# A two-helix minibinder against an Rrf2 family regulator

The target, an Rrf2 family transcriptional regulator from the Patescibacteria group: MLGLVSTREEYGLRLIIQLAKTYYDHQPVSLAEIGQKENLSVKYLEQIIMPFRQAHWLKSQRGRTGGYVMVKNPKKVSLKDVVKLLAAGNDFLVPCLDRHRGCPNGLERLCLSRKAWGKIQKNLEDSLVKINLAELIKQPNFRIP

The starting binder, 63 residues long: GDAVEELIEDLRSQLPDALRLYDEEKENGSEENRKDRPSALRFIIKLIRLIKFLADIIDDDDQ

The two are predicted to dock like this:
């Protein structure tokens, strides 16, 4: 289980689920403690949670028992919301599927491929909105690696 | 539990369609299609990793 090679996105998922627990128990998550346990720098961990901070989901607390707590209600945060923030700066799928941007130069002539991938992404997003962070916290095997 | 298991099943059911589309694009490849192939492959890998992540957190092997 711990032998999985974690990507930035996987660390982000694990961290935000752990942070979602702080909404209920008010025990801040210490990135320094996680960094020591996982042999990761605090700077790297800060970069991973930056999208959640910029979305105002988190609040930092000062002091020796400080760290981060979640202020956004986990019942109102879907797995789709998490995945989209972790993919910030890139489309979740093919780059031209961001509905706020057109396809890169020359790709509009390939509309069949774009439409097919758009349908797959839509189905995926429809599945992801069914699960919120509060439901993920309840899973028995969740922990920071 | 049951809601996360349903999500895993939904995601797994979408994987064959994504793989089929990727394979079709591979066979019909052109210079223009090369821009989409790295992103399509990344999507499939990310979907598989997400499925494995969800399956891992509901696995009862933590006993």
């Amino acid at each position: 289980m711990l032998g999985l090679v974690s990507t930035r996105e996987e660390y982000g998922l694990r961290l935000i689920i752990q942070l979602a627990k702080t909404y209920y128990d008010h025990q801040p998550v210490s990135l320094a403690e996680i960094g020591q346990k996982e042999n990761l720098s605090v700077k790297y961990l800060e970069q991973i949670i930056m999208p959640f901070r910029q979305a105002h989901w988190l609040k930092s607390q000062r002091g020796r028992t400080g760290g981060y707590v979640m202020v956004k209600n986990p019942k109102k945060v879907s797995l789709k919301d998490v995945v989209k923030l972790l993919a910030a700066g890139n489309d979740f799928l093919v780059p031209c599927l961001d509905r706020h941007r057109g396809c890169p130069n020359g790709l509009e002539r390939l509309c069949l491929s774009r439409k097919a991938w758009g349908k797959i992404q839509k189905n995926l997003e429809d599945s992801l909105v069914k699960i919120n962070l509060a439901e993920l916290i309840k899973q028995p095997n969740f922990r920071i690696p | 539990g049951d809601a996360v298991e349903e999500l895993i099943e939904d995601l797994r059911s979408q994987l064959p369609d994504a793989l089929r589309l990727y394979d079709e694009e591979k066979e019909n490849g052109s210079e223009e299609n090369r821009k989409d192939r790295p992103s399509a492959l990344r999507f499939i890998i990310k979907l598989i990793r997400l499925i494995k992540f969800l399956a891992d957190i509901i696995d009862d092997d933590d006993q």

The site was largely helical. The binder's first helix lay along the target segment from Ser113 to Ile131. Its second crossed the target's Trp117, Ile120 and Leu124, passed Leu13, Arg14 and Ile17, and ended beside the loop from Gln139 to Phe142.

All structures and binding changes were computational predictions, unconfirmed by measurement. Each design was compared with the baseline, the best design up to that point. Substituted residues belong to the binder, and their contact partners to the target.

## The surfaces around the target's Trp117 and Arg14

The first design combined Y22E, E32R and D62E. Tyr22 had grazed Trp117, while Glu32 and Asp62 had no lasting partners. The set was a large predicted loss for binding. No reliable pose emerged, and the sparse original contacts did not explain why.

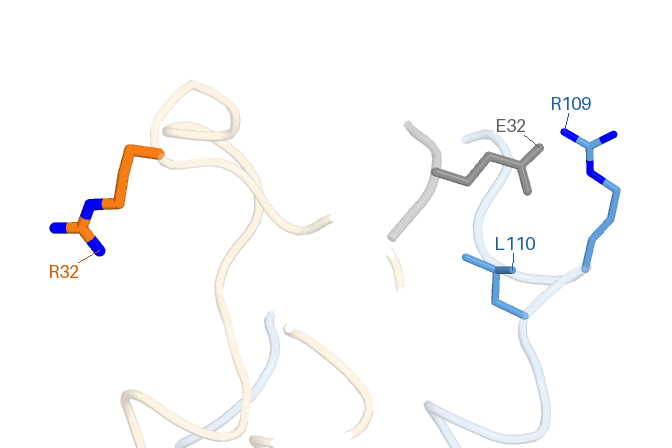
E32R, laid onto the starting pose near the target's Arg109 and Leu110, with the old side chain gray, the new one orange and target residues blue. Here and below, any dashes link polar atoms that lie close in one sampled model; the text follows the consensus of the predictions, so the two can differ.

L11F, Y22R and I44H came next. Leu11 had brushed Leu124, Ser127 and Leu128, Tyr22 had grazed Trp117, and Ile44 had no steady partner. Predicted affinity fell sharply. The complex could not be modelled with confidence; added bulk or polarity may have disturbed the helical packing, but no substitution could be singled out.

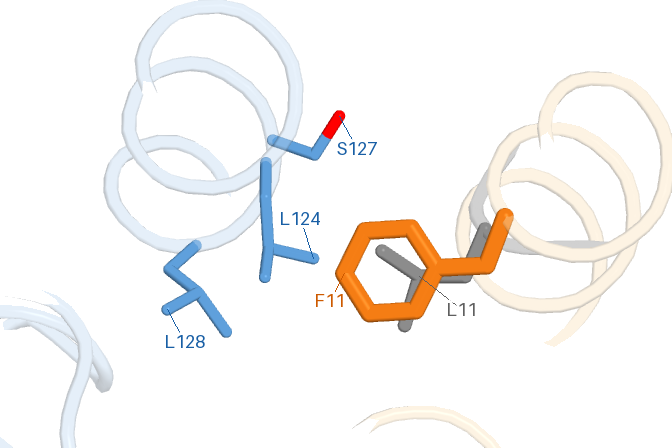
L11F beside the target's Leu124, Ser127 and Leu128.

F53E replaced a ring that rested on Leu13, Arg14 and Ile17. It made predicted binding much weaker. Glu53 formed a salt bridge with the target's Arg14, but sat near the like charge of Glu10 and no longer covered Leu13 or Ile17. The binder's Ile57 also lost its backbone hydrogen bond to Asn141. An ion pair was apparently poor compensation for the lost nonpolar packing.

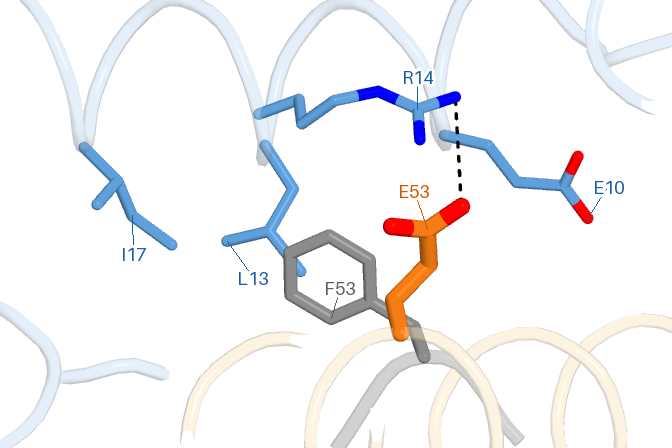
F53E among the target's Glu10, Leu13, Arg14 and Ile17.

E25M replaced a glutamate that lay against Trp117 and hydrogen-bonded to it and to Ser113. Afterward, the binder was predicted to hold the target more tightly than the baseline did. Met25 kept the Trp117 packing and the binder's Ile44 joined in, although the hydrogen bonds of position 25 and of the binder's Gln14 disappeared. A flexible, nonpolar side chain probably suited the indole ring better than a carboxylate, which is costly to strip of water. This design became the baseline.

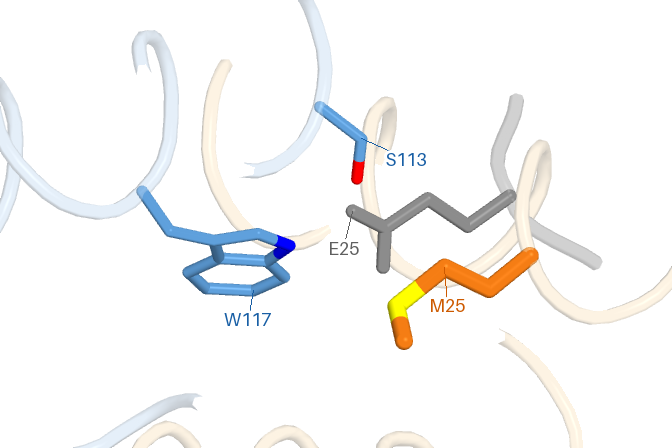
E25M beside the target's Ser113 and Trp117.

## The helix ends and the target's Leu124

V4D, I44P and I57P were introduced together. Val4 had touched Gln139 and Ile44 had touched Trp117, while Ile57 lay against Gln139, Asn141 and Phe142 and shared a backbone hydrogen bond with Asn141. The combination was a severe loss for predicted binding. It yielded no dependable pose. Proline lacks the amide hydrogen that helical bonding requires, so the prolines may have distorted the second helix, though Asp4 could also have contributed.

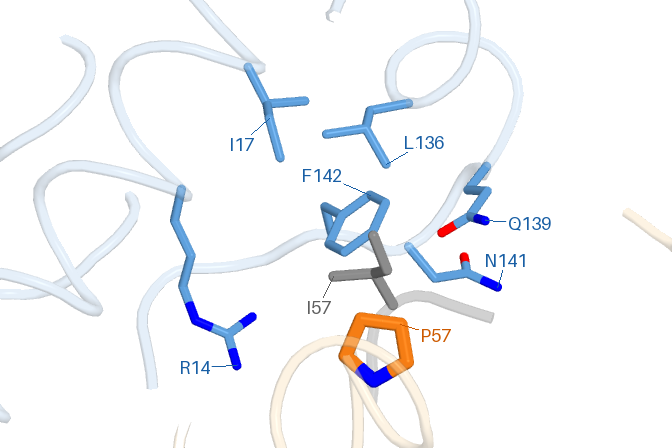
I57P near the target's Arg14, Ile17, Gln139, Asn141 and Phe142.

L11R changed a leucine that sat against Leu124. The variant showed a steep drop in predicted affinity. No convincing pose remained, probably because a long, charged side chain could not be accommodated against this nonpolar part of the target.

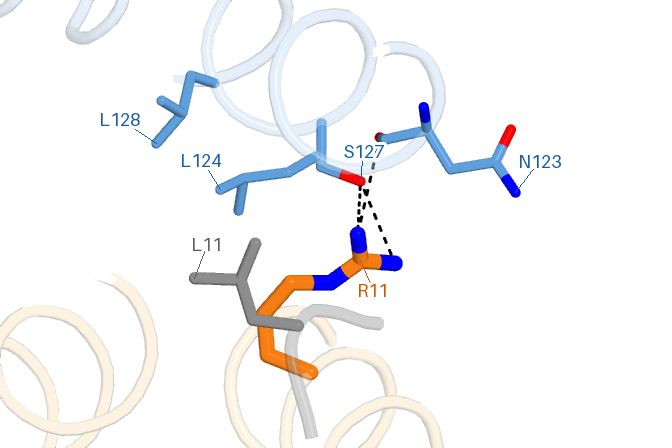
L11R beside the target's Asn123, Leu124, Ser127 and Leu128.

D2H, D10H and S39V altered residues with only glancing contacts: Asp2 with Gln139, Asp10 with Ser127 and Lys130, and Ser39 with Leu93. Together they made modelled binding weaker. Val39 reached Leu107, but His2 had no steady partner and His10 only brushed Ser127. The binder's Leu54 left Leu79, and its Asp56 and Ile57 lost their hydrogen bonds to Asn141. The new peripheral contact apparently did not offset those losses.

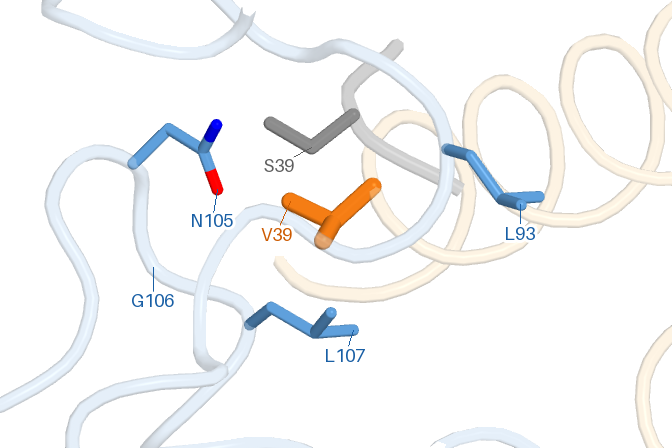
S39V near the target's Leu93, Asn105, Gly106 and Leu107.

D36Y, K52I and I57F all fell in the second helix. Asp36 had rested on Pro95, Lys52 had no regular partner, and Ile57 had fitted against Gln139, Asn141 and Phe142. The resulting binder was expected to hold on more loosely than the baseline. Tyr36 only skimmed Leu110, and Ile52 found no partner. Phe57 retained Gln139 and Phe142 but lost Asn141, backbone bond included. The ring may have been too bulky there, although it was not tested alone.

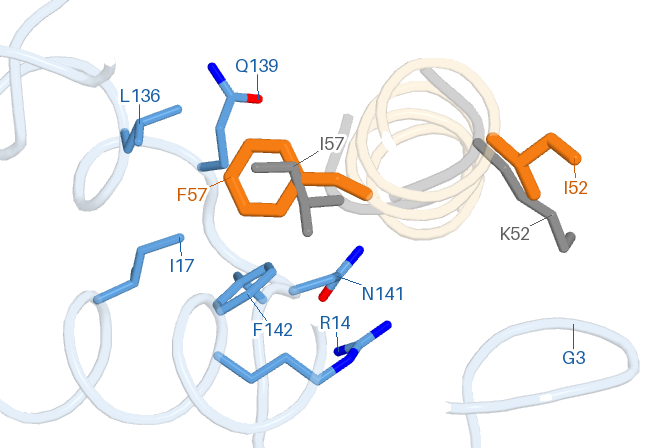
I57F and K52I, with the target's Arg14, Ile17, Gln139, Asn141 and Phe142 among the residues drawn.

## Along the second helix

E32D shortened a side chain that lightly touched Gly102, Pro104 and Arg114. The substitution was predicted to be binding-neutral. Asp32 made no lasting contact, suggesting that those light touches had contributed little. The baseline kept Glu32.

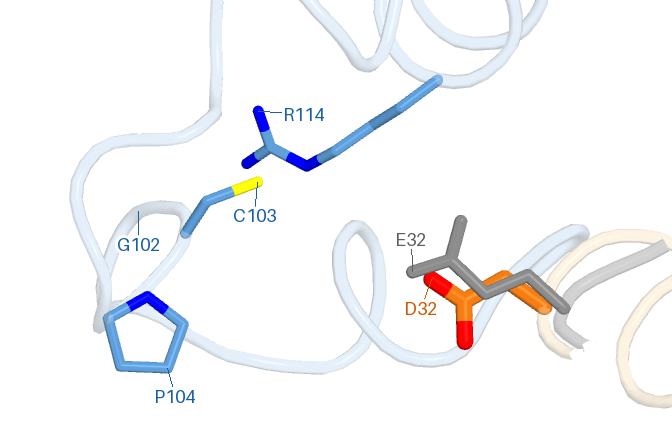
E32D near the target's Gly102, Cys103, Pro104 and Arg114.

Another design joined E32D to L7Q and F43H. Besides the light contacts of Glu32, it affected Leu7, which lay on Ser127, Leu128 and Ile131, and Phe43, which spanned Leu93, Trp117, Ile120 and Leu124. Predicted affinity declined. Gln7 exchanged Ser127 and Leu128 for Lys130. His43 turned toward the target's loop, hydrogen-bonding to the backbone of Asn90 and Phe92 and leaving Trp117, Ile120 and Leu124. Since E32D alone had been neutral, the likelier cause was polarity at position 7, position 43 or both.

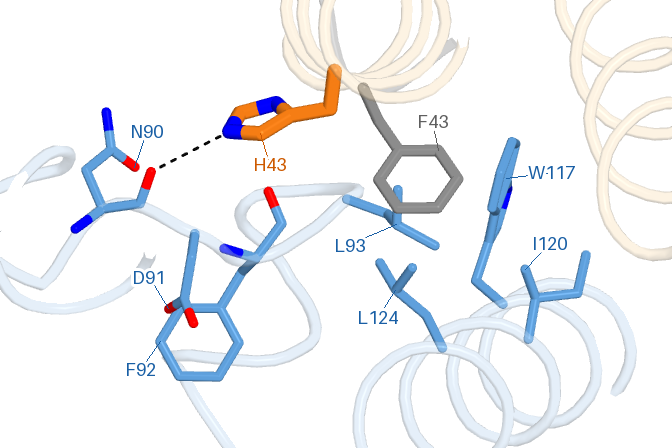
F43H between the target's Asn90–Leu93 segment and its Trp117, Ile120 and Leu124.

I58F enlarged a residue that leaned on Gln139. It made computed binding weaker. Phe58 scarcely reached Gln139, the binder's Ile57 lost that contact too, and the hydrogen bonds from its Asp56 and Ile57 to Asn141 vanished. The larger side chain seemed to have unseated the helix end from the target's loop.

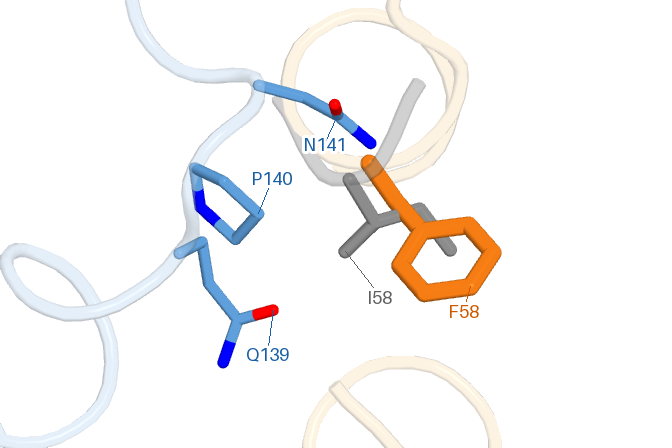
I58F beside the target's Gln139, Pro140 and Asn141.

D36S replaced the aspartate that rested on Pro95. With it, the binder was predicted to hold on about as tightly as the baseline. Ser36 had no steady partner, so the Pro95 contact appeared dispensable. The substitution was not carried forward.

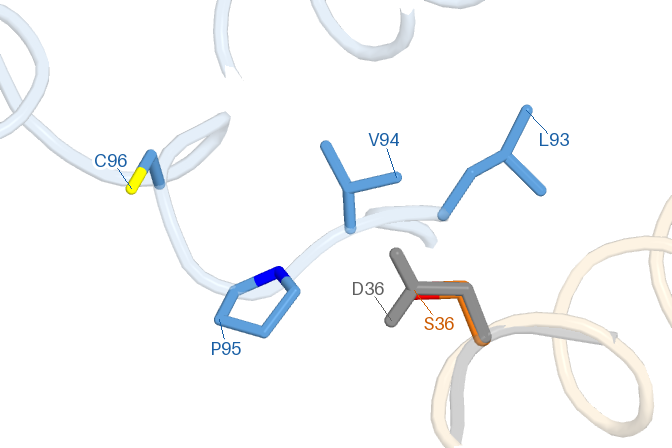
D36S near the target's Leu93, Val94, Pro95 and Cys96.

## The central packing and the tail

L7D, L11K and F53Y were made together. Leu7 had covered Ser127, Leu128 and Ile131, Leu11 had met Leu124, and Phe53 had lain across Glu10, Leu13, Arg14 and Ile17. The set was a large loss for predicted binding. No trustworthy pose was found. Charges on the first helix's nonpolar face were a plausible cause, consistent with L11R, and the effect of the tyrosine hydroxyl remained unknown.

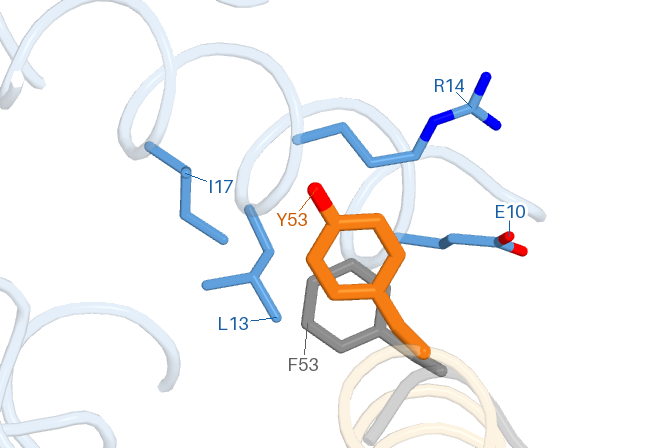
F53Y among the target's Glu10, Leu13, Arg14 and Ile17.

L11V was combined with D59N and D60T. Leu11 had packed against Leu124, while in the binder's tail Asp59 had brushed Pro140 and Asn141 and Asp60 had rested on Pro140. The variant had lower predicted affinity. Val11 still reached Leu124, but both tail residues disengaged, and the binder's Leu54 left Leu79. Either the shorter side chain at position 11 or the loosened tail could have been responsible.

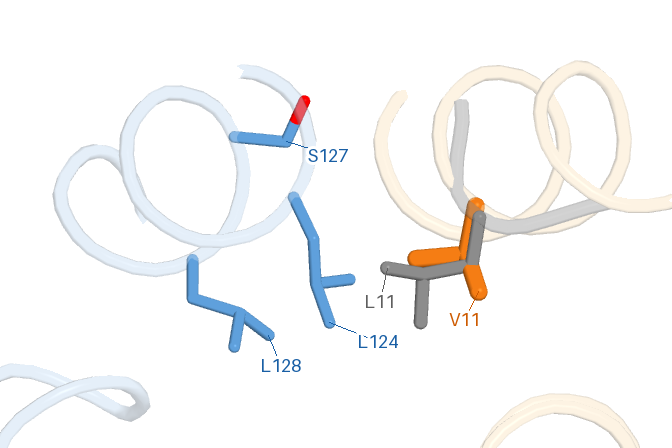
L11V beside the target's Leu124, Ser127 and Leu128.

F43I replaced the ring spanning Leu93, Trp117, Ile120 and Leu124. It weakened predicted binding. Ile43 retained only Leu93, and the binder's Leu11 lost Leu124. Nonpolar character alone was apparently insufficient: like histidine, isoleucine failed to cover the patch that phenylalanine had reached.

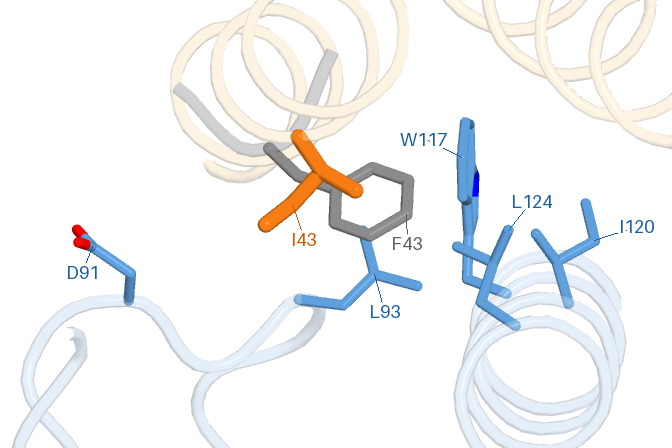
F43I near the target's Asp91, Leu93, Trp117, Ile120 and Leu124.

A3P, Q14I and I58V were applied together. Ala3 had grazed Ile131, Gln14 had lain against Asn123, and Ile58 against Gln139. The binder was then predicted to grip the target more tightly than the baseline did. Ile14 packed against both Asn123 and Leu124, Val58 kept Gln139, and Pro3 brushed Ile131 and Glu135. The binder's Val4 gained Leu136 and its Leu21 gained Ile120, though its Leu11 lost Leu124. Broader nonpolar packing may explain the gain, and proline is often tolerated at the start of a helix, but the contributions could not be separated. All three substitutions were kept.

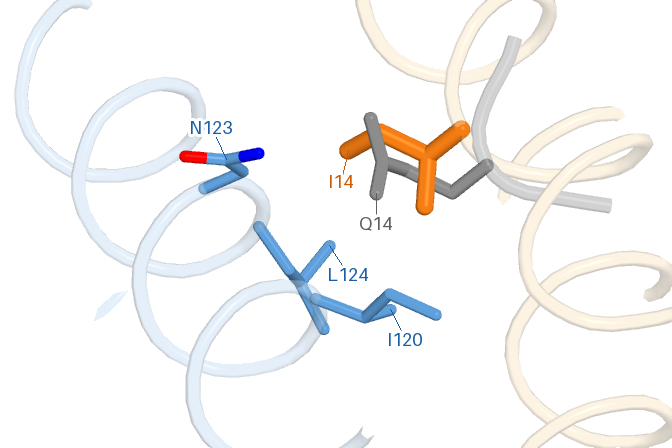
Q14I beside the target's Ile120, Asn123 and Leu124.

## The whole interface

The best design overall carried A3P, Q14I, E25M and I58V. It had a confidently modelled interface and was predicted to bind far better than the starting design.

Its sequence: GDPVEELIEDLRSILPDALRLYDEMKENGSEENRKDRPSALRFIIKLIRLIKFLADIVDDDDQ

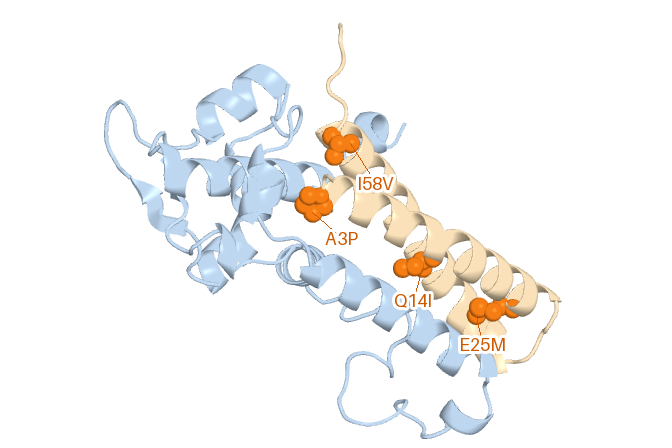
The final complex, with the target pale blue, the binder pale orange and side chains that differ from the start as orange spheres.

The predictions favored nonpolar coverage of the target's Trp117, Ile120 and Leu124. The binder's Phe43 spanned that patch, with Leu21 and Ile44 alongside, and methionine served better than glutamate at position 25. The binder's Phe53 covered a second patch, at Leu13, Arg14 and Ile17. Along the first helix, the favored designs kept leucine at positions 7 and 11, and the best had isoleucine at 14, though that substitution was never tested alone.

Against the target's Gln139–Phe142 loop, the predictions favored compact, branched side chains, Ile57 and valine or isoleucine at 58, with the backbone hydrogen bonding to Asn141 intact. Positions 32 and 36 tolerated the small polar replacements tried. The predictions argued against arginine at 11, glutamate at 53, a smaller side chain at 43 and an aromatic ring at 58. Less directly, they also disfavored a polar residue at 7 and prolines within the second helix.